Interviewer: The target is the CP-type G domain of the small ribosomal subunit biogenesis GTPase RsgA from Saccharophagus degradans: YGKLKPVAANVDQLLITIACAPEPFSGLIDRYLAVAENLHIRPVLLFNKLDLLQSDEIDSAIANKVAKLRTLYTSLGYRCIDTCAKNGDGLDELRNTLQDNTSVFVGQSGVGKSSIIKKLLPDQEIAIGALSDAIDKGRHTTTHSELFHFPFGGDCIDSPGIREF

The starting binder is a nanobody: QVQLQESGGGLVQAGGSLRLSCTTSGFTEPIYSSSWFRQAPGEEREFVGAINLRWGIIDYADSVKGRFTISRDNAKNTFYLQMNSLKTEDTAVYYCAKWTLRISGGGLTGSGYWGQGTQVTVSS

The two are predicted to dock like this:
């Protein structure tokens, strides 16, 4: 989490994104939550049903594991949002959560962070390209993050090494 | 040594209200979050609502949103569940739970503590 630390004072919340694919490894969510505690960044858990969603391709044991994690962290009083970028479920709640806040999205590669972001941005092609280019190229990564503005208010910080740790 | 005691349960007609209380003693670590659960006979224990004291978050199960409200009184060391517009489906034993949490080895560890429960019965 060392790469998140330099920007932590400007971040209001850490959006921890979880899905059934890839399967969350043991302790993954707890690791992100420990970072949130250490850096004083409010955590929010996003449980994303990928645009998937033909559950025939997802092991029911994995789906049950994720559902139990959802219940556990709800019981502990964390803010949990269920999202589906394909049908838009949960996006109004997510927009309200993001509004007027500076946020960082984290999670394993492939949990649907990009799909959610596409639904939140006004021109998917342009906005996704800028975000993807910043991550892929790394050329302006002297030390720092790109800031993206959501049309409904609020910002997203993204930089190499923050999105996955 | 830790003690949680629920009170305020009873019999009430549908549409009525009850306020449950959870009084706590014996904690030596800060309470991280507090939760209400309920269990009807033959059913699994169901989440009702929680407050996360670290982050100031309050959340509820969809089945009770808009009808139930969590609050607390620090002077009385008491955690409340205000239940309005009660339905027969709300009939259950209600449990208070409290959680401690600490960072350990780059992760989180914690303990959960439960009360003995208080019966709520909603008649039609």
């Amino acid at each position: 989490y060392g790469k998140l630390k330099p920007v932590a004072a400007n971040v209001d919340q850490l959006l921890i994104t979880i899905a059934c694919a890839p399967e969350p490894f043991s302790g993954l969510i707890d690791r992100y939550l420990a970072v949130a505690e250490n850096l004083h960044i409010r955590p929010v858990l996003l449980f994303n049903k990928l645009d998937l969603l033909q559950s025939d391709e997802i092991d029911s044991a994995i789906a049950n594991k994720v559902a139990k994690l959802r219940t556990l962290y709800t019981s502990l009083g964390y803010r949990c949002i269920d999202t589906c970028a394909k049908n838009g479920d949960g996006l109004d709640e997510l927009r309200n959560t993001l509004q007027d806040n500076t946020s960082v999205f984290v999670g394993q590669s492939g949990v649907g962070k990009s799909s959610i972001i596409k639904k939140l941005l006004p021109d998917q092609e342009i906005a996704i390209g800028a975000l993807s280019d910043a991550i892929d190229k790394g050329r302006h990564t002297t030390t720092h993050s790109e800031l993206f503005h959501f049309p409904f208010g609020g910002d997203c910080i993204d930089s190499p090494g923050i999105r996955e740790f | 040594q830790v003690q949680l005691q629920e009170s305020g349960g009873g019999l009430v007609q549908a549409g009525g209200s009850l306020r449950l209380s959870c009084t706590t003693s014996g904690f030596t670590e800060p309470i991280y979050s507090s939760s209400w659960f309920r269990q009807a006979p033959g059913e699994e224990r169901e989440f009702v609502g929680a407050i996360n004291l670290r982050w100031g978050i309050i959340d509820y199960a969809d089945s009770v949103k808009g009808r139930f409200t969590i609050s607390r009184d620090n002077a009385k060391n008491t955690f409340y569940l205000q239940m309005n517009s009660l339905k027969t489906e709300d009939t259950a034993v209600y449990y208070c739970a409290k959680w401690t949490l600490r960072i350990s080895g780059g992760g989180l560890t914690g303990s959960g503590y439960w009360g003995q429960g208080t019966q709520v019965t909603v008649s039609s």

Designer: All structures and shifts in binding here are computed, not measured.

Interviewer: Numbering each chain sequentially, take Arg54Asn/Leu108Trp. In the binder's CDR2, Arg54 forms a salt bridge with target Glu37 and a hydrogen bond with His40. In CDR3, Leu108 rests against target Leu33 and Ala34. Is predicted binding up, down or flat?

Designer: Far down, so the starting design stays. No reliable pose emerges, and I can't separate the two changes.

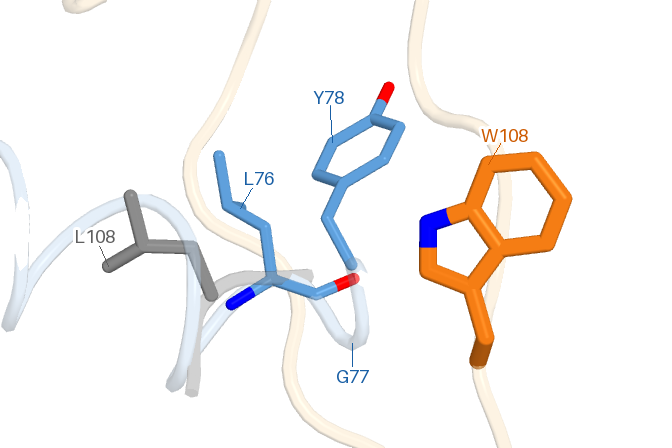
Leu108Trp with target Leu76, Gly77 and Tyr78 in blue, the old side chain gray and the new orange, and the old binder overlaid on the new pose. The close-ups each come from a single predicted structure, whose polar contacts are dashed; a bond that most other predictions lack is treated as absent in the text.

Interviewer: Gly110 in CDR3 has no steady contact with the target. Is Gly110Phe expected to bind worse?

Designer: No, better, making it the best design so far. The ring lies against target Leu76 and Tyr78, probably covering a hydrophobic patch that glycine leaves open. Binder Leu108 also gains contact with target Asp30.

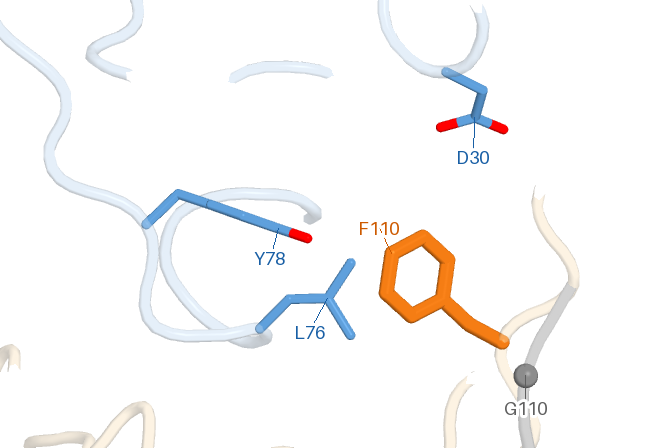
Gly110Phe with target Asp30, Leu76 and Tyr78.

Interviewer: Trp99Met/Phe110Tyr alters that ring and a CDR3 tryptophan that also touches target Leu76. How does it compare with the best design so far?

Designer: It is predicted to bind far worse, so neither change stays. There is no trustworthy pose to explain why.

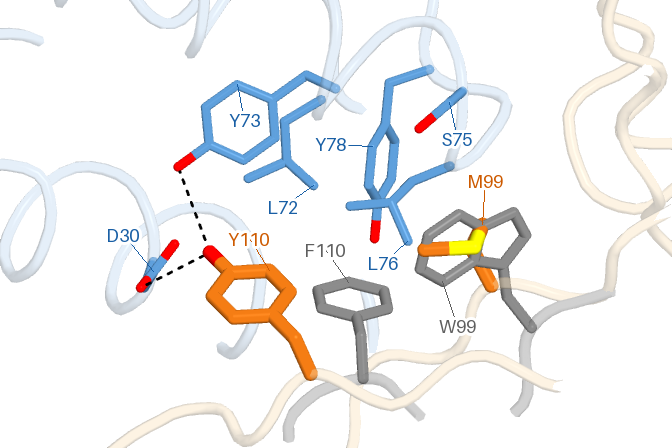
Trp99Met/Phe110Tyr with target residues including Ser75, Leu76 and Tyr78.

Interviewer: Tyr32 in CDR1 leans on target Glu37 and Tyr78 and hydrogen-bonds to both. Would Tyr32Ala make the binder worse or better?

Designer: Worse, by prediction, so tyrosine stays. Alanine makes no steady contact, presumably being too short, and binder Arg54 loses its bond to target His40. A new hydrogen bond from binder Trp55 to target Glu37 apparently can't compensate.

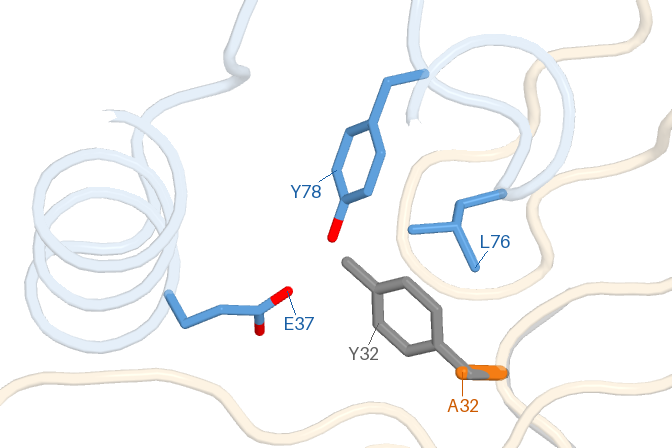
Tyr32Ala with target Glu37, Leu76 and Tyr78.

Interviewer: Evaluate Phe110Tyr alone, at the ring touching target Leu76 and Tyr78: better binder, worse or equivalent?

Designer: About equivalent in the predictions, so phenylalanine stays. Tyrosine keeps both contacts and adds a hydrogen bond to target Tyr78 without evident benefit. That suggests Trp99Met drives the earlier pair's large drop, perhaps because methionine can't replace the broad indole surface.

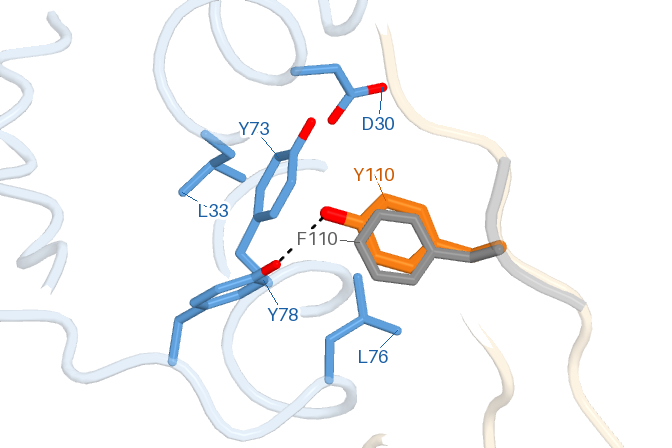
Phe110Tyr with target residues including Leu76 and Tyr78.

Interviewer: Trp55 in CDR2 spreads across target Ala36, Glu37, His40 through Pro43, and Tyr78. Leu101 in CDR3 touches target Glu37. Does Trp55Tyr/Leu101Tyr impair binding?

Designer: Yes, predicted binding is severely impaired, and the mutant is dropped. Tyrosine may cover that wide patch less well, but the pose is uncertain and either change could be responsible.

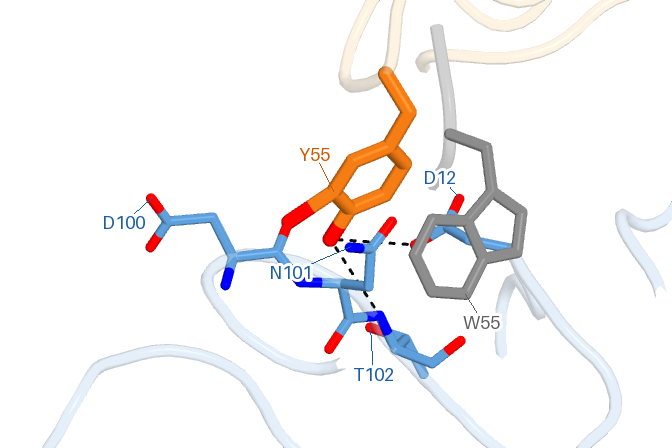
Trp55Tyr with target Asp12, Asp100, Asn101 and Thr102, the old binder overlaid on the new pose.

Interviewer: Asn52 in CDR2 hydrogen-bonds to the target's Leu76 backbone and touches Gly77. Binder Leu108 meets target Asp30, Leu33 and Ala34. With Asn52Met/Leu108Phe, is modelled binding up, down or flat?

Designer: Down, so neither is kept. Phenylalanine retains leucine's partners. Methionine touches target Gly77 and Tyr78 but loses the backbone bond, while binder Tyr32 and Trp55 lose contact with that tyrosine. Those losses may matter, though neither change is isolated.

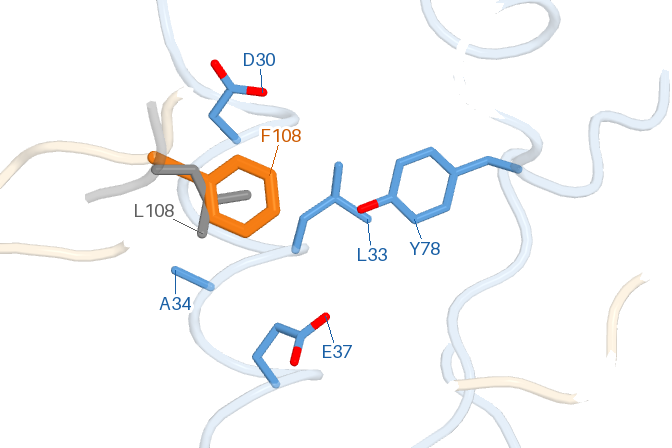
Leu108Phe with target Asp30, Leu33, Ala34, Glu37 and Tyr78.

Interviewer: In CDR3, Leu101 sits against target Glu37, and Gly107 has no steady partner. Is Leu101Arg/Gly107Ile expected to bind worse?

Designer: No, better, and both join Phe110 in the best design so far. Arginine forms a salt bridge with target Glu37, and isoleucine reaches target Gly27 and Asp30. Binder Leu108 now touches Glu37 and trades its packing against Asp30 for a hydrogen bond between backbones. Charge pairing and added surface could both contribute.

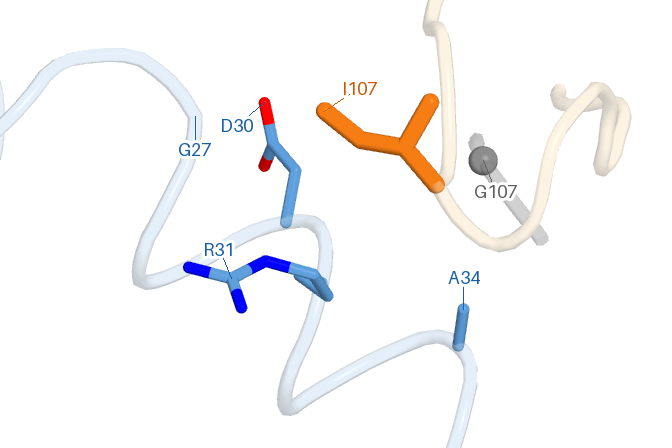
Gly107Ile with target Gly27, Asp30, Arg31 and Ala34.

Interviewer: So binder Leu108 has that backbone bond and touches target Leu33, Ala34 and Glu37. Following Leu108Phe alone, how does binding compare with the best design so far?

Designer: It is computed to be worse, so leucine stays. Phenylalanine touches the same residues, but the backbone bond disappears, as does binder Ile107's contact with target Gly27. The bulkier ring probably shifts the loop against the target helix.

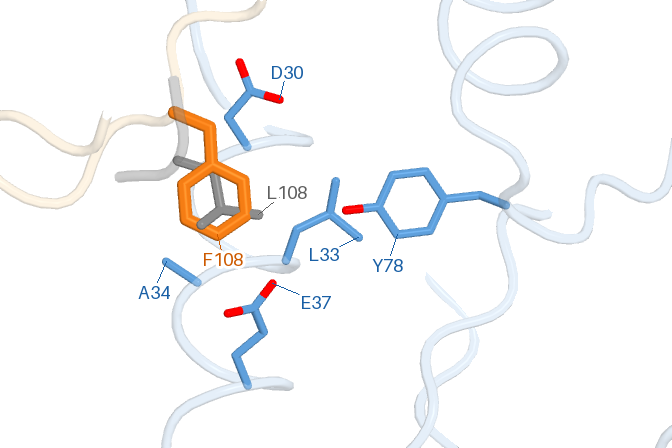
Leu108Phe with target Asp30, Leu33, Ala34, Glu37 and Tyr78.

Interviewer: Binder Arg54 engages target Glu37 and His40, while its neighbour Trp55 covers the broad patch around them. Would Arg54Tyr/Trp55Asp make binding worse or better?

Designer: Far worse in the predictions, so it is set aside. Without a dependable pose I can only infer, but aspartate would remove a large ring and put negative charge near target Glu37.

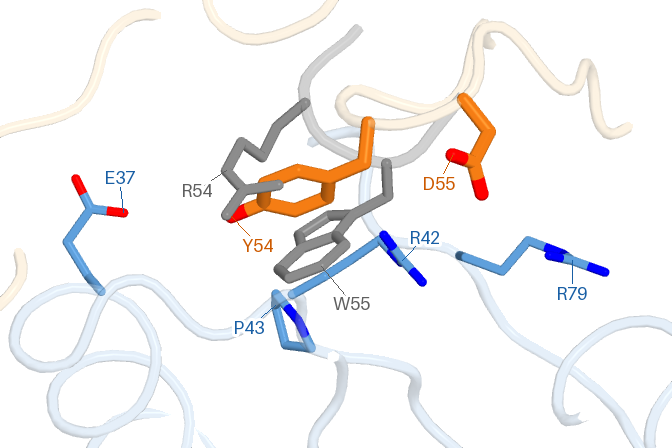
Arg54Tyr/Trp55Asp with target Glu37, Arg42, Pro43 and Arg79, the old binder overlaid on the new pose.

Interviewer: Ile57 in CDR2 only grazes target Gly77 and Arg79. Evaluate Ile57His: better, worse or equivalent?

Designer: A slightly better predicted binder, and now the best design so far. Histidine settles against target Tyr78 and Arg79, where a flat, polar ring may fit more closely. Binder Trp99 loses a contact with target Leu72.

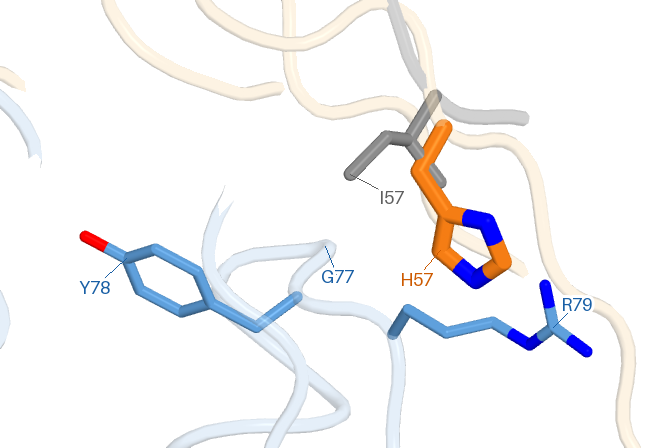
Ile57His with target Gly77, Tyr78 and Arg79.

Interviewer: Arg54Asn alone replaces the arginine that pairs with target Glu37 and hydrogen-bonds to His40. Does it impair binding?

Designer: No, predicted binding is about the same, and arginine stays. Asparagine loses both bonds and merely brushes Glu37, so they appear dispensable. This points to Leu108Trp as the problem in the first mutant, although that design also lacks Arg101 as another partner for target Glu37.

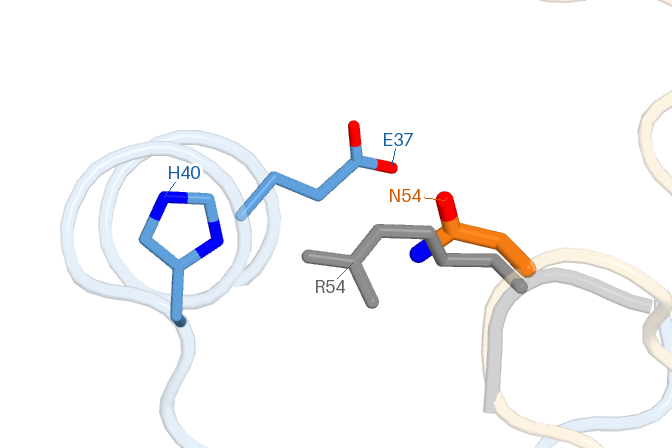
Arg54Asn with target Glu37 and His40.

Interviewer: Arg54Lys keeps a positive charge where arginine meets target Glu37 and His40. Is computed binding up, down or flat?

Designer: Flat, so it isn't adopted. Lysine touches Glu37 without making either of arginine's bonds, again suggesting a tolerant position.

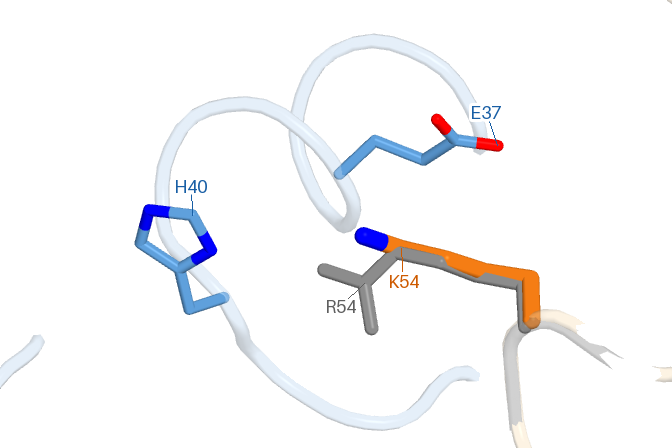
Arg54Lys with target Glu37 and His40.

Interviewer: Ser33 in CDR1 touches target Leu76 and hydrogen-bonds to its backbone. Binder Arg101 has its salt bridge to target Glu37. Is Ser33Ala/Arg101Lys expected to bind worse?

Designer: No, about equally, and neither change is carried forward. Alanine still touches Leu76 without the bond, and lysine hardly reaches Glu37. Binder Trp55 gains a hydrogen bond to that glutamate, which may offset the losses.

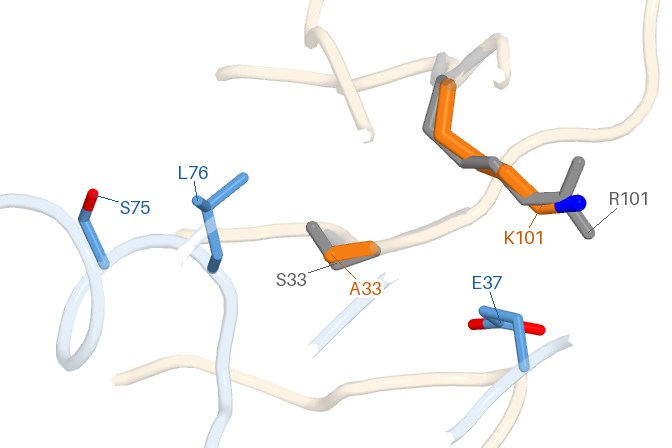
Ser33Ala/Arg101Lys with target Glu37, Ser75 and Leu76.

Interviewer: Which design is best overall?

Designer: The one carrying Ile57His/Leu101Arg/Gly107Ile/Gly110Phe, predicted to bind far better than the start: QVQLQESGGGLVQAGGSLRLSCTTSGFTEPIYSSSWFRQAPGEEREFVGAINLRWGHIDYADSVKGRFTISRDNAKNTFYLQMNSLKTEDTAVYYCAKWTRRISGGILTFSGYWGQGTQVTVSS

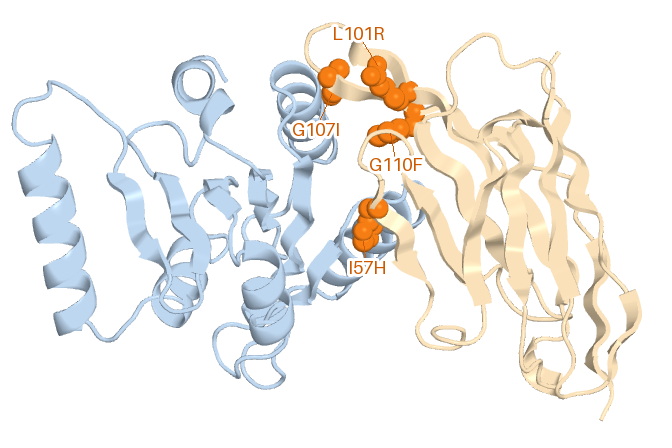
The final complex, target pale blue and binder pale orange, with side chains that differ from the start as orange spheres.

Interviewer: What does this target want from a binder?

Designer: The predictions favor covering two neighbouring target surfaces: the helix from Asp30 to Glu37, and the stretch from Thr74 to Arg79. The clearest single-change evidence supports an aromatic ring at binder position 110 over target Leu76 and Tyr78, tyrosine at 32 bridging target Glu37 and Tyr78, and leucine at 108 against the helix.

They also favor binder Arg101 and Ile107 together, and His57 slightly. The binder's Trp55 and Trp99 look worth keeping, though that rests on paired changes. So does the case for its Asn52, which bonds to the target backbone.

Position 54 tolerates asparagine or lysine, and Ser33Ala/Arg101Lys is tolerated too, so not every modelled salt bridge or hydrogen bond is essential. The predictions argue against trimming Tyr32 to alanine, putting a bulky ring at 108 and, less certainly, shrinking either tryptophan.